The target is an acyl-CoA thioesterase from Brevundimonas aveniformis.

Target sequence: MTELRVRWGEVDGQEVVFNANYLMYADVAVTEFMRGNGIMDHCRDEFGHTFVVDAHLIFKGSARFDDVLDLSVRCEKIGTSSYVLKVEMRRDGEVLCVADMTYVRAVEGKAAALSEGFKARLGLGDT

Starting minibinder sequence: SAFAFDAAFKFIAQAFRPPDPGATVHVRFKLADKQDLSSALEATVEVETKDDTEIRVIRVRIDANGRIVVEFVDKAAE

Modelled complex:
């Protein structure tokens, strides 16, 4: 769980967050998730070569200037070269945005297998 | 590519209004082939409201020169 306070640079003239900034919030949340599971310490180069190839954002409400957002991440799926993270963005328990993001590790633009160490650190659903 | 992905999202985010409290907006970006980062990028925007469900599908493609190509695609009947 990560907290983020909305700043002036992230909102329009009506104090509403620009929709594009929700991707930035998702990236903040995912980075903290990867710090918490040890990937940033042990698999940083591999993480740097994983790329979002499918993103589905569901906007259910609007964040405003000075809101404190609670950002949570869970790993939904781990494949051979891909993984799926679900980011939920809440204000006082109310879900404002959900982002389902599929990452693929790639070498020279083509999918490449994730290391066993990387997959183990993403956490385990089924093995 | 993930880089072109961010530009396409910013472009499409300008195409819909902030949701009213009863609306849900779905935005999706995906590569046509997830195994090939050079494959076409597709994007859709769908808006659901309490009184009427209006679905607009916008296909956004990044051509070989890095230009954004946008087309409106009719939704499937439901």
């Amino acid at each position: 769980m990560t907290e983020l306070r909305v700043r002036w640079g992230e909102v329009d003239g009506q104090e509403v967050v620009f929709n594009a900034n929700y991707l930035m919030y998702a990236d903040v949340a995912v980075t903290e998730f990867m710090r918490g599971n040890g990937i940033m310490d042990h698999c940083r180069d591999e993480f740097g070569h994983t790329f979002v190839v499918d993103a589905h954002l569901i906007f259910k409400g609007s964040a405003r200037f000075d809101d404190v957002l609670d950002l949570s991440v869970r790993c939904e799926k781990i494949g051979t070269s891909s993984y799926v993270l679900k980011v939920e963005m809440r204000r006082d328990g109310e879900v404002l945005c959900v982002a389902d993001m599929t990452y693929v590790r790639a070498v020279e633009g083509k999918a490449a297998a994730l290391s066993e160490g990387f997959k183990a650190r993403l956490g385990l659903g089924d093995t | 590519s993930a880089f072109a992905f961010d530009a396409a999202f910013k472009f499409i985010a300008q195409a819909f209004r902030p949701p009213d409290p009863g609306a849900t907006v779905h935005v999706r970006f995906k590569l046509a082939d997830k195994q090939d980062l050079s494959s076409a990028l597709e994007a859709t925007v769908e808006v659901e409201t309490k009184d009427d469900t209006e679905i607009r599908v916008i296909r956004v493609r990044i051509d070989a020169n890095g230009r954004i190509v946008v087309e409106f695609v009719d939704k499937a009947a439901e």

Every structure here is a model, and every gain, loss or tie in binding is a computed estimate rather than a measurement.

What happens when the binder's first strand takes the changes V25I, V27I and F29I? Computed binding goes up. The strand keeps its backbone hydrogen bonds to target F59, L57 and A55, and I25 and I27 still touch F59, while binder F16 loses its contacts. Isoleucine suits strands, which may help, but no new contact explains the gain. This candidate becomes the parent sequence, the best so far and the basis for further changes.

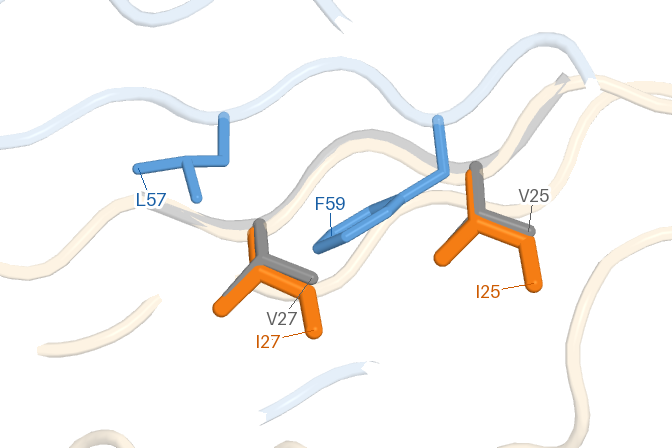
V27I and V25I near target L57 and F59, with old side chains gray, new ones orange and target residues blue. The close-ups each come from a single predicted structure, whose polar contacts are dashed; a bond that most other predictions lack is treated as absent in the text.

How does a candidate with F9M, R17Y, P18L and S38Q compare? Its predicted affinity is lower. In the first helix, M9 keeps target L23 and reaches A55 but gives up A20 and L57, perhaps filling this hydrophobic patch less well than a ring. In the following loop, Y17 hydrogen-bonds to target D12 and L18 trades V16 for F59 and G61, evidently without making up the difference.

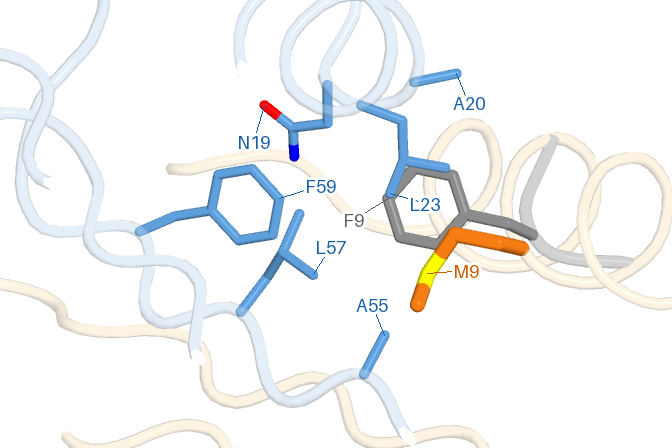
F9M near target A20, L23, A55 and L57.

What do the strand changes I27V and L31F do? Computed binding stays about level, so the parent sequence stands. Both positions keep their backbone bonds, V27 still touches target F59, and F31 still touches V53. These sites seem to tolerate some variation in hydrophobic size.

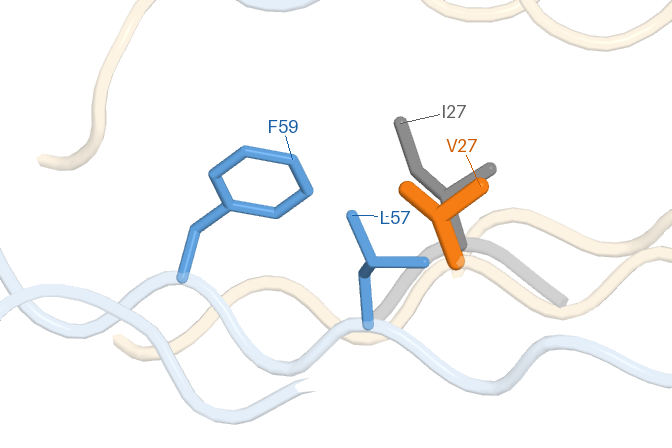
I27V beside target L57 and F59.

What follows from F5W and H26Y? The candidate is a much poorer predicted binder. Binder F5 lies along target V52 through A55, whereas the bulkier tryptophan meets only V52 and A55. On the strand, Y26 keeps target I58 but loses the histidine's hydrogen bond and packing with H56. Either loss could be responsible.

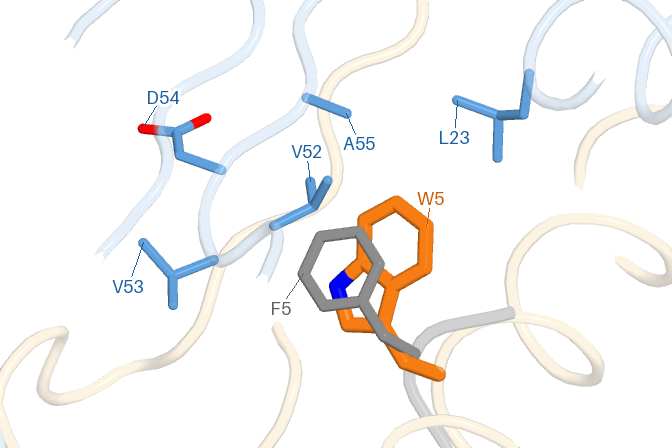
F5W near target V52 through A55.

How do F9L, K30M, K34P and Q35G fare together? Computed binding goes down. L9 no longer reaches target A20, while M30 still touches D54. In the loop after the strand, proline removes the salt bridge to target D54, and glycine keeps the backbone bond to A111 but loses the packing there. The cost cannot be assigned to one change.

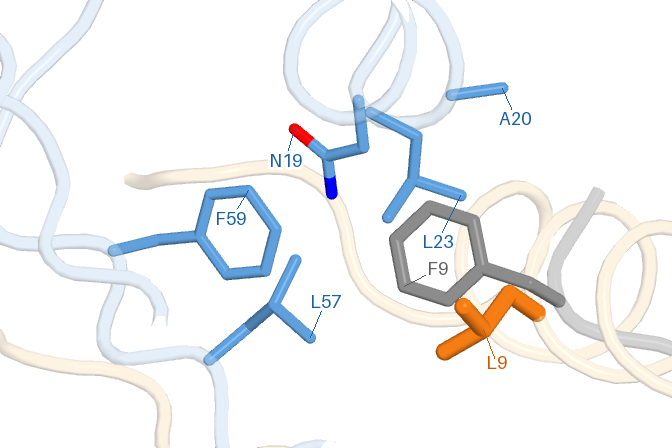
F9L near target A20, L23 and L57.

What about F9L with P18R, T24S and D36N? Predicted affinity is far lower, and the complex cannot be modelled reliably. In the parent sequence, P18 rests against target V16, T24 only grazes the target, and D36 forms a salt bridge with K110. Neutral asparagine cannot supply that charge pair, but the cause of so large a drop is unclear.

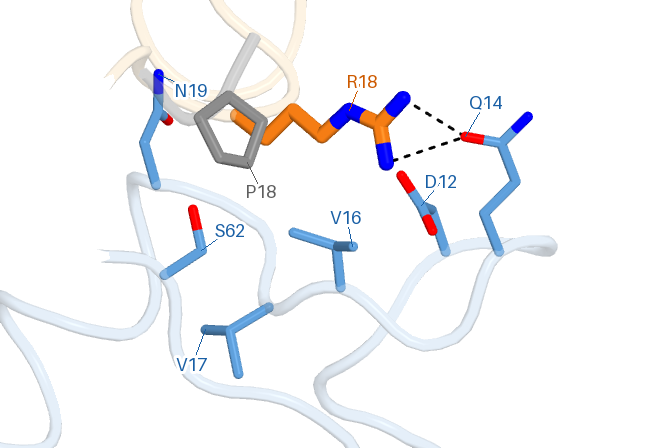
P18R near target V16, V17 and N19.

Where do F5Y and Q35E lead? They give a poorer predicted binder. Y5 gains a hydrogen bond to the backbone of target V53 but loses D54 and A55, while E35 keeps glutamine's contacts with A111. Position 5 is the likelier cause, since a hydroxyl may pull the ring out of its close fit.

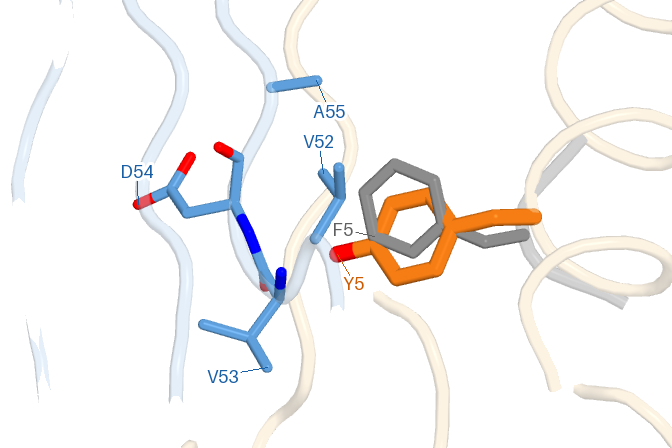
F5Y near target V52 through A55.

What is the effect of F5M, F9H, A13V and L37M? Computed binding falls. M5 loses target D54 and A55, and the more polar H9 keeps only L23. V13 preserves alanine's contacts, and M37 adds target V53 and V104. Losing both phenylalanines from the helix plausibly outweighs the wider reach in the loop.

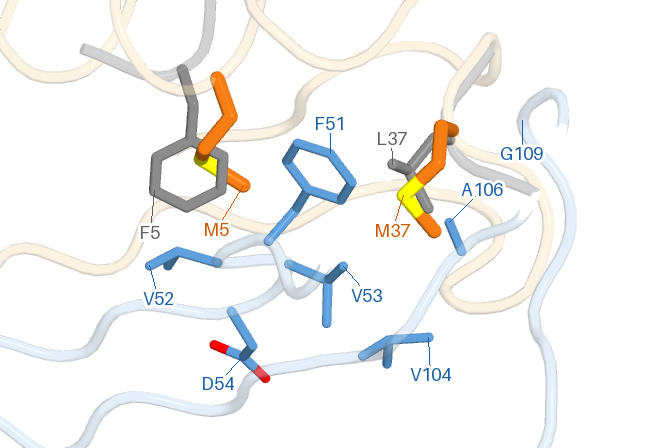
L37M and F5M near target F51, V52, V53 and V104.

How does the binder respond to A2D and R28S? Its predicted affinity is lower. S28 still touches target H56 but cannot replace arginine's salt bridge to D54. D2 puts a charge where alanine brushed the hydrophobic target F51, and it makes no lasting contact. Both changes could contribute.

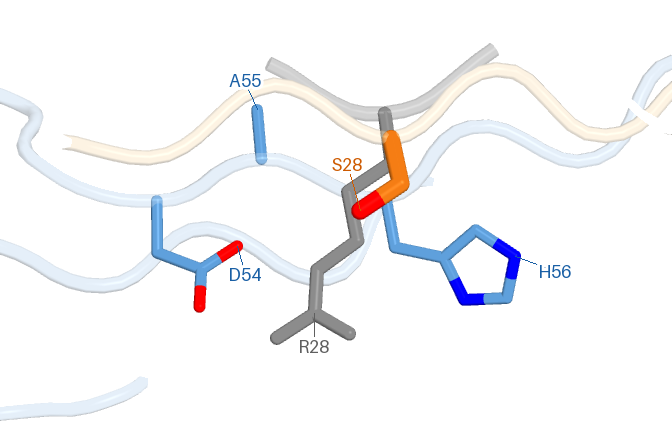
R28S beside target D54 and H56.

What comes of P18T and I25F? Predicted affinity is essentially unchanged, and the parent sequence is kept. F25 retains both the backbone bond and the packing with target F59. T18 leaves target V16 and only grazes N19, suggesting that the V16 contact is dispensable.

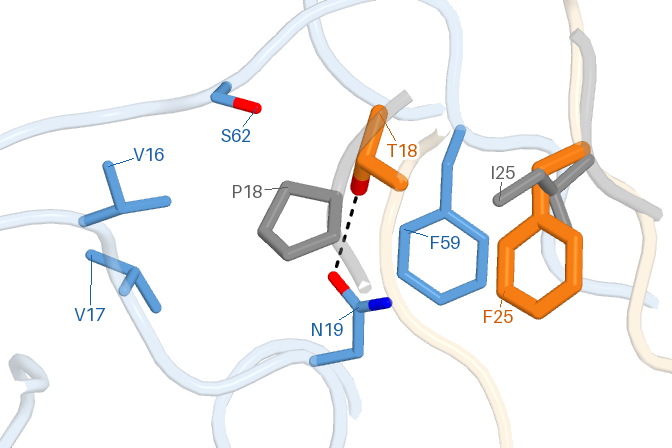
I25F and P18T near target V16, N19 and F59.

What do A2V and T24E bring? Computed binding goes up, and both changes enter the parent sequence. At the start of the strand, where threonine made only glancing contact, E24 lies against target I58 and K60 and forms a salt bridge with K60. V2 merely brushes target F51 and V52, so the charge pair is the likelier source of the gain.

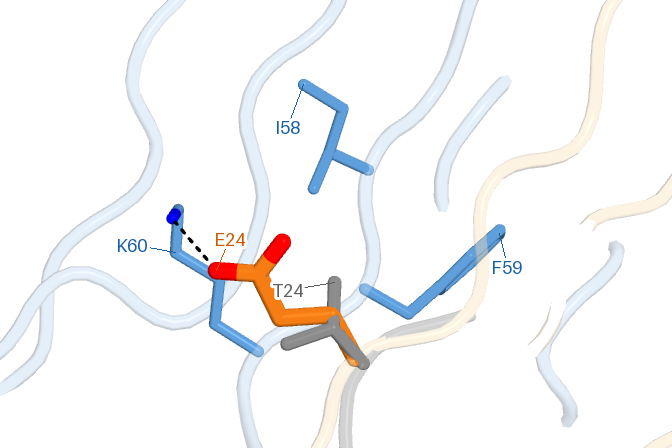
T24E beside target I58, F59 and K60.

How does the loop combination D20R, K34P and Q35F perform? It is a far poorer predicted binder, with no trustworthy bound structure. Binder D20 had no lasting target contact, K34 paired with target D54, and Q35 lay against A111. Proline cannot make that salt bridge, though this need not explain the collapse.

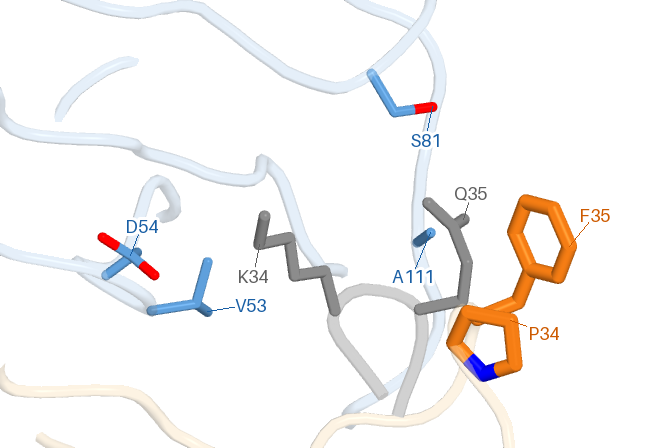
Q35F and K34P near target V53, D54 and A111.

What results from F5Y, A13E, D36L and L37M? Computed binding drops sharply, and the binder's placement becomes uncertain. E13 puts a charge where a small alanine met target N19 and A20, L36 cannot pair with K110, and position 5 again gains a hydroxyl. Any of these might hurt, but there are no dependable new contacts to check.

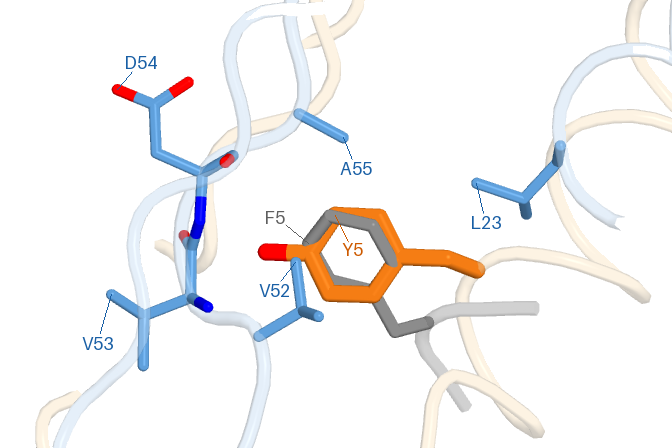
F5Y near target L23 and V52 through A55.

What happens with F9L, A13L, I25L and K30Q? Predicted affinity is about the same, leaving the parent sequence in place. L9 touches only target L23, but L13, a helical turn away, now reaches L23, L57 and F59 as well as N19 and A20. The larger residue may cover what the smaller one vacates. L25 and Q30 keep their predecessors' contacts.

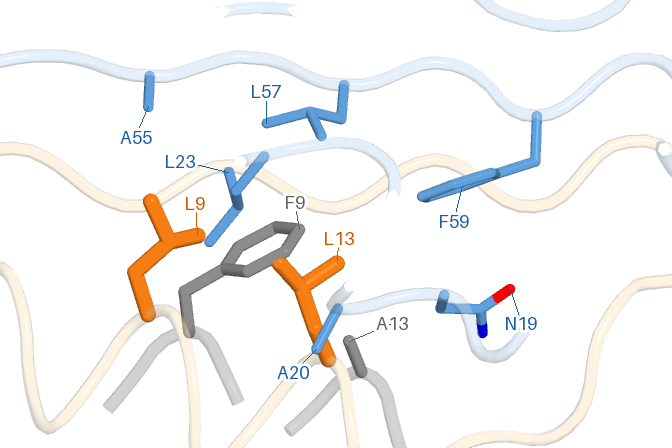
A13L and F9L near target A20, L23, L57 and F59.

And if A13L comes with F5M, R28Q and I29V? Predicted affinity is much lower, and no reliable complex emerges. The candidate gives up the ring lying along target V52 through A55 and the arginine paired with D54. L13 also now sits beside the full-sized F9, so crowding is possible, though unconfirmed.

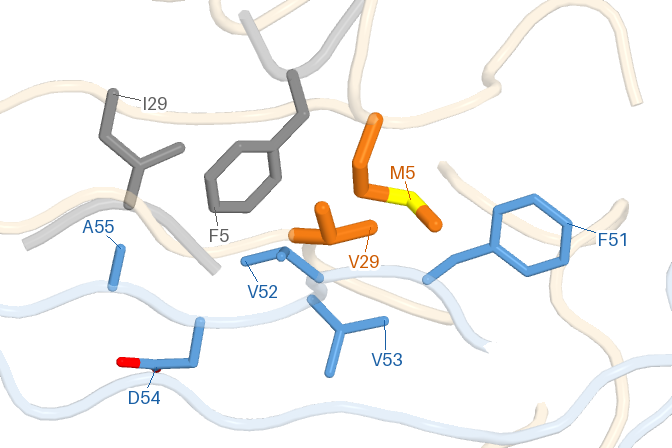
F5M and I29V near target V52 through A55.

How do A13P, E24S and I25S affect the binder? Computed binding goes down steeply, leaving its position unresolved. Proline tends to disrupt helices, and the serines remove both the charge paired with target K60 and the hydrophobic side chain against F59. Each is a plausible cause.

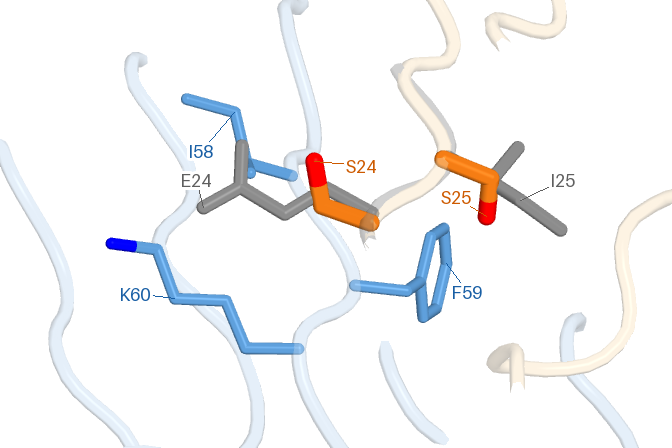
I25S and E24S beside target I58, F59 and K60.

What do K34P, Q35F, L37M and R56F do together? They make a better predicted binder, which becomes the parent sequence. F35 adds target V104 to its A111 contact, and M37 adds V53 and V104 while keeping F51, A106 and G109. This hydrophobic coverage may outweigh P34's lost salt bridge and a new, close approach of like charges between binder D6 and target D27. F56, on the third strand, has no lasting target contact. The three loop changes all appeared in poorer candidates, so context seems to matter.

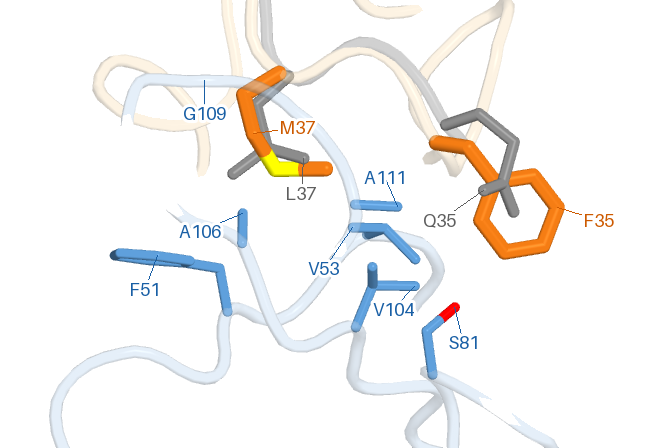
L37M and Q35F near target F51, V53, V104 and A111.

What is the outcome of D20R and S38N? Computed binding holds roughly steady, and neither is kept. Neither loop position touches the target consistently, before or after. D20R, P34 and F35 coexist here without a clear penalty, so their earlier collapse probably depended on the surrounding sequence.

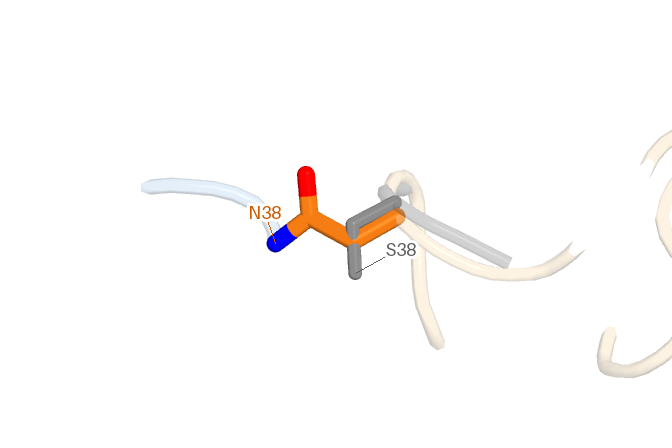
S38N, with no target residue close enough to be drawn.

The best design overall carries A2V, T24E, V25I, V27I, F29I, K34P, Q35F, L37M and R56F. Its predicted affinity is far higher than that of the starting design, and its interface is modelled with confidence.

Final sequence: SVFAFDAAFKFIAQAFRPPDPGAEIHIRIKLADPFDMSSALEATVEVETKDDTEIFVIRVRIDANGRIVVEFVDKAAE

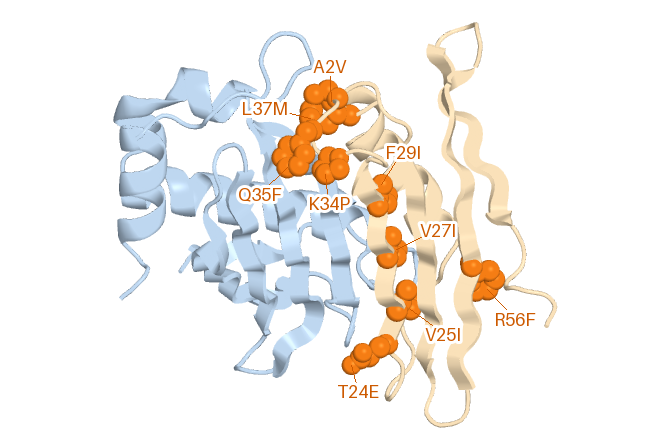
The final complex, with the target pale blue, the binder pale orange and changed side chains as orange spheres.

The predictions favor a binder whose strand, at positions 25 to 31, pairs with the backbone of target F59, L57, A55 and V53, with hydrophobic side chains at 25, 27, 29 and 31. Between and beside these, they favor polar partners: binder E24 for target K60, H26 for H56 and R28 for D54. On the helix, they favor phenylalanine at 5 against target V52 through A55, and hydrophobic bulk over A20, L23 and L57, supplied by F9 with a small A13 or about equally by leucines at both. In the loop, they favor F35 and M37 around target V104, in the company of P34 and F56.

The predictions argue against replacing binder F5, putting polar residues at 9 or 25, introducing charge or proline at 13, and removing the charge at 24, 28 or 36. Because changes came in groups, these preferences are inferences from combinations.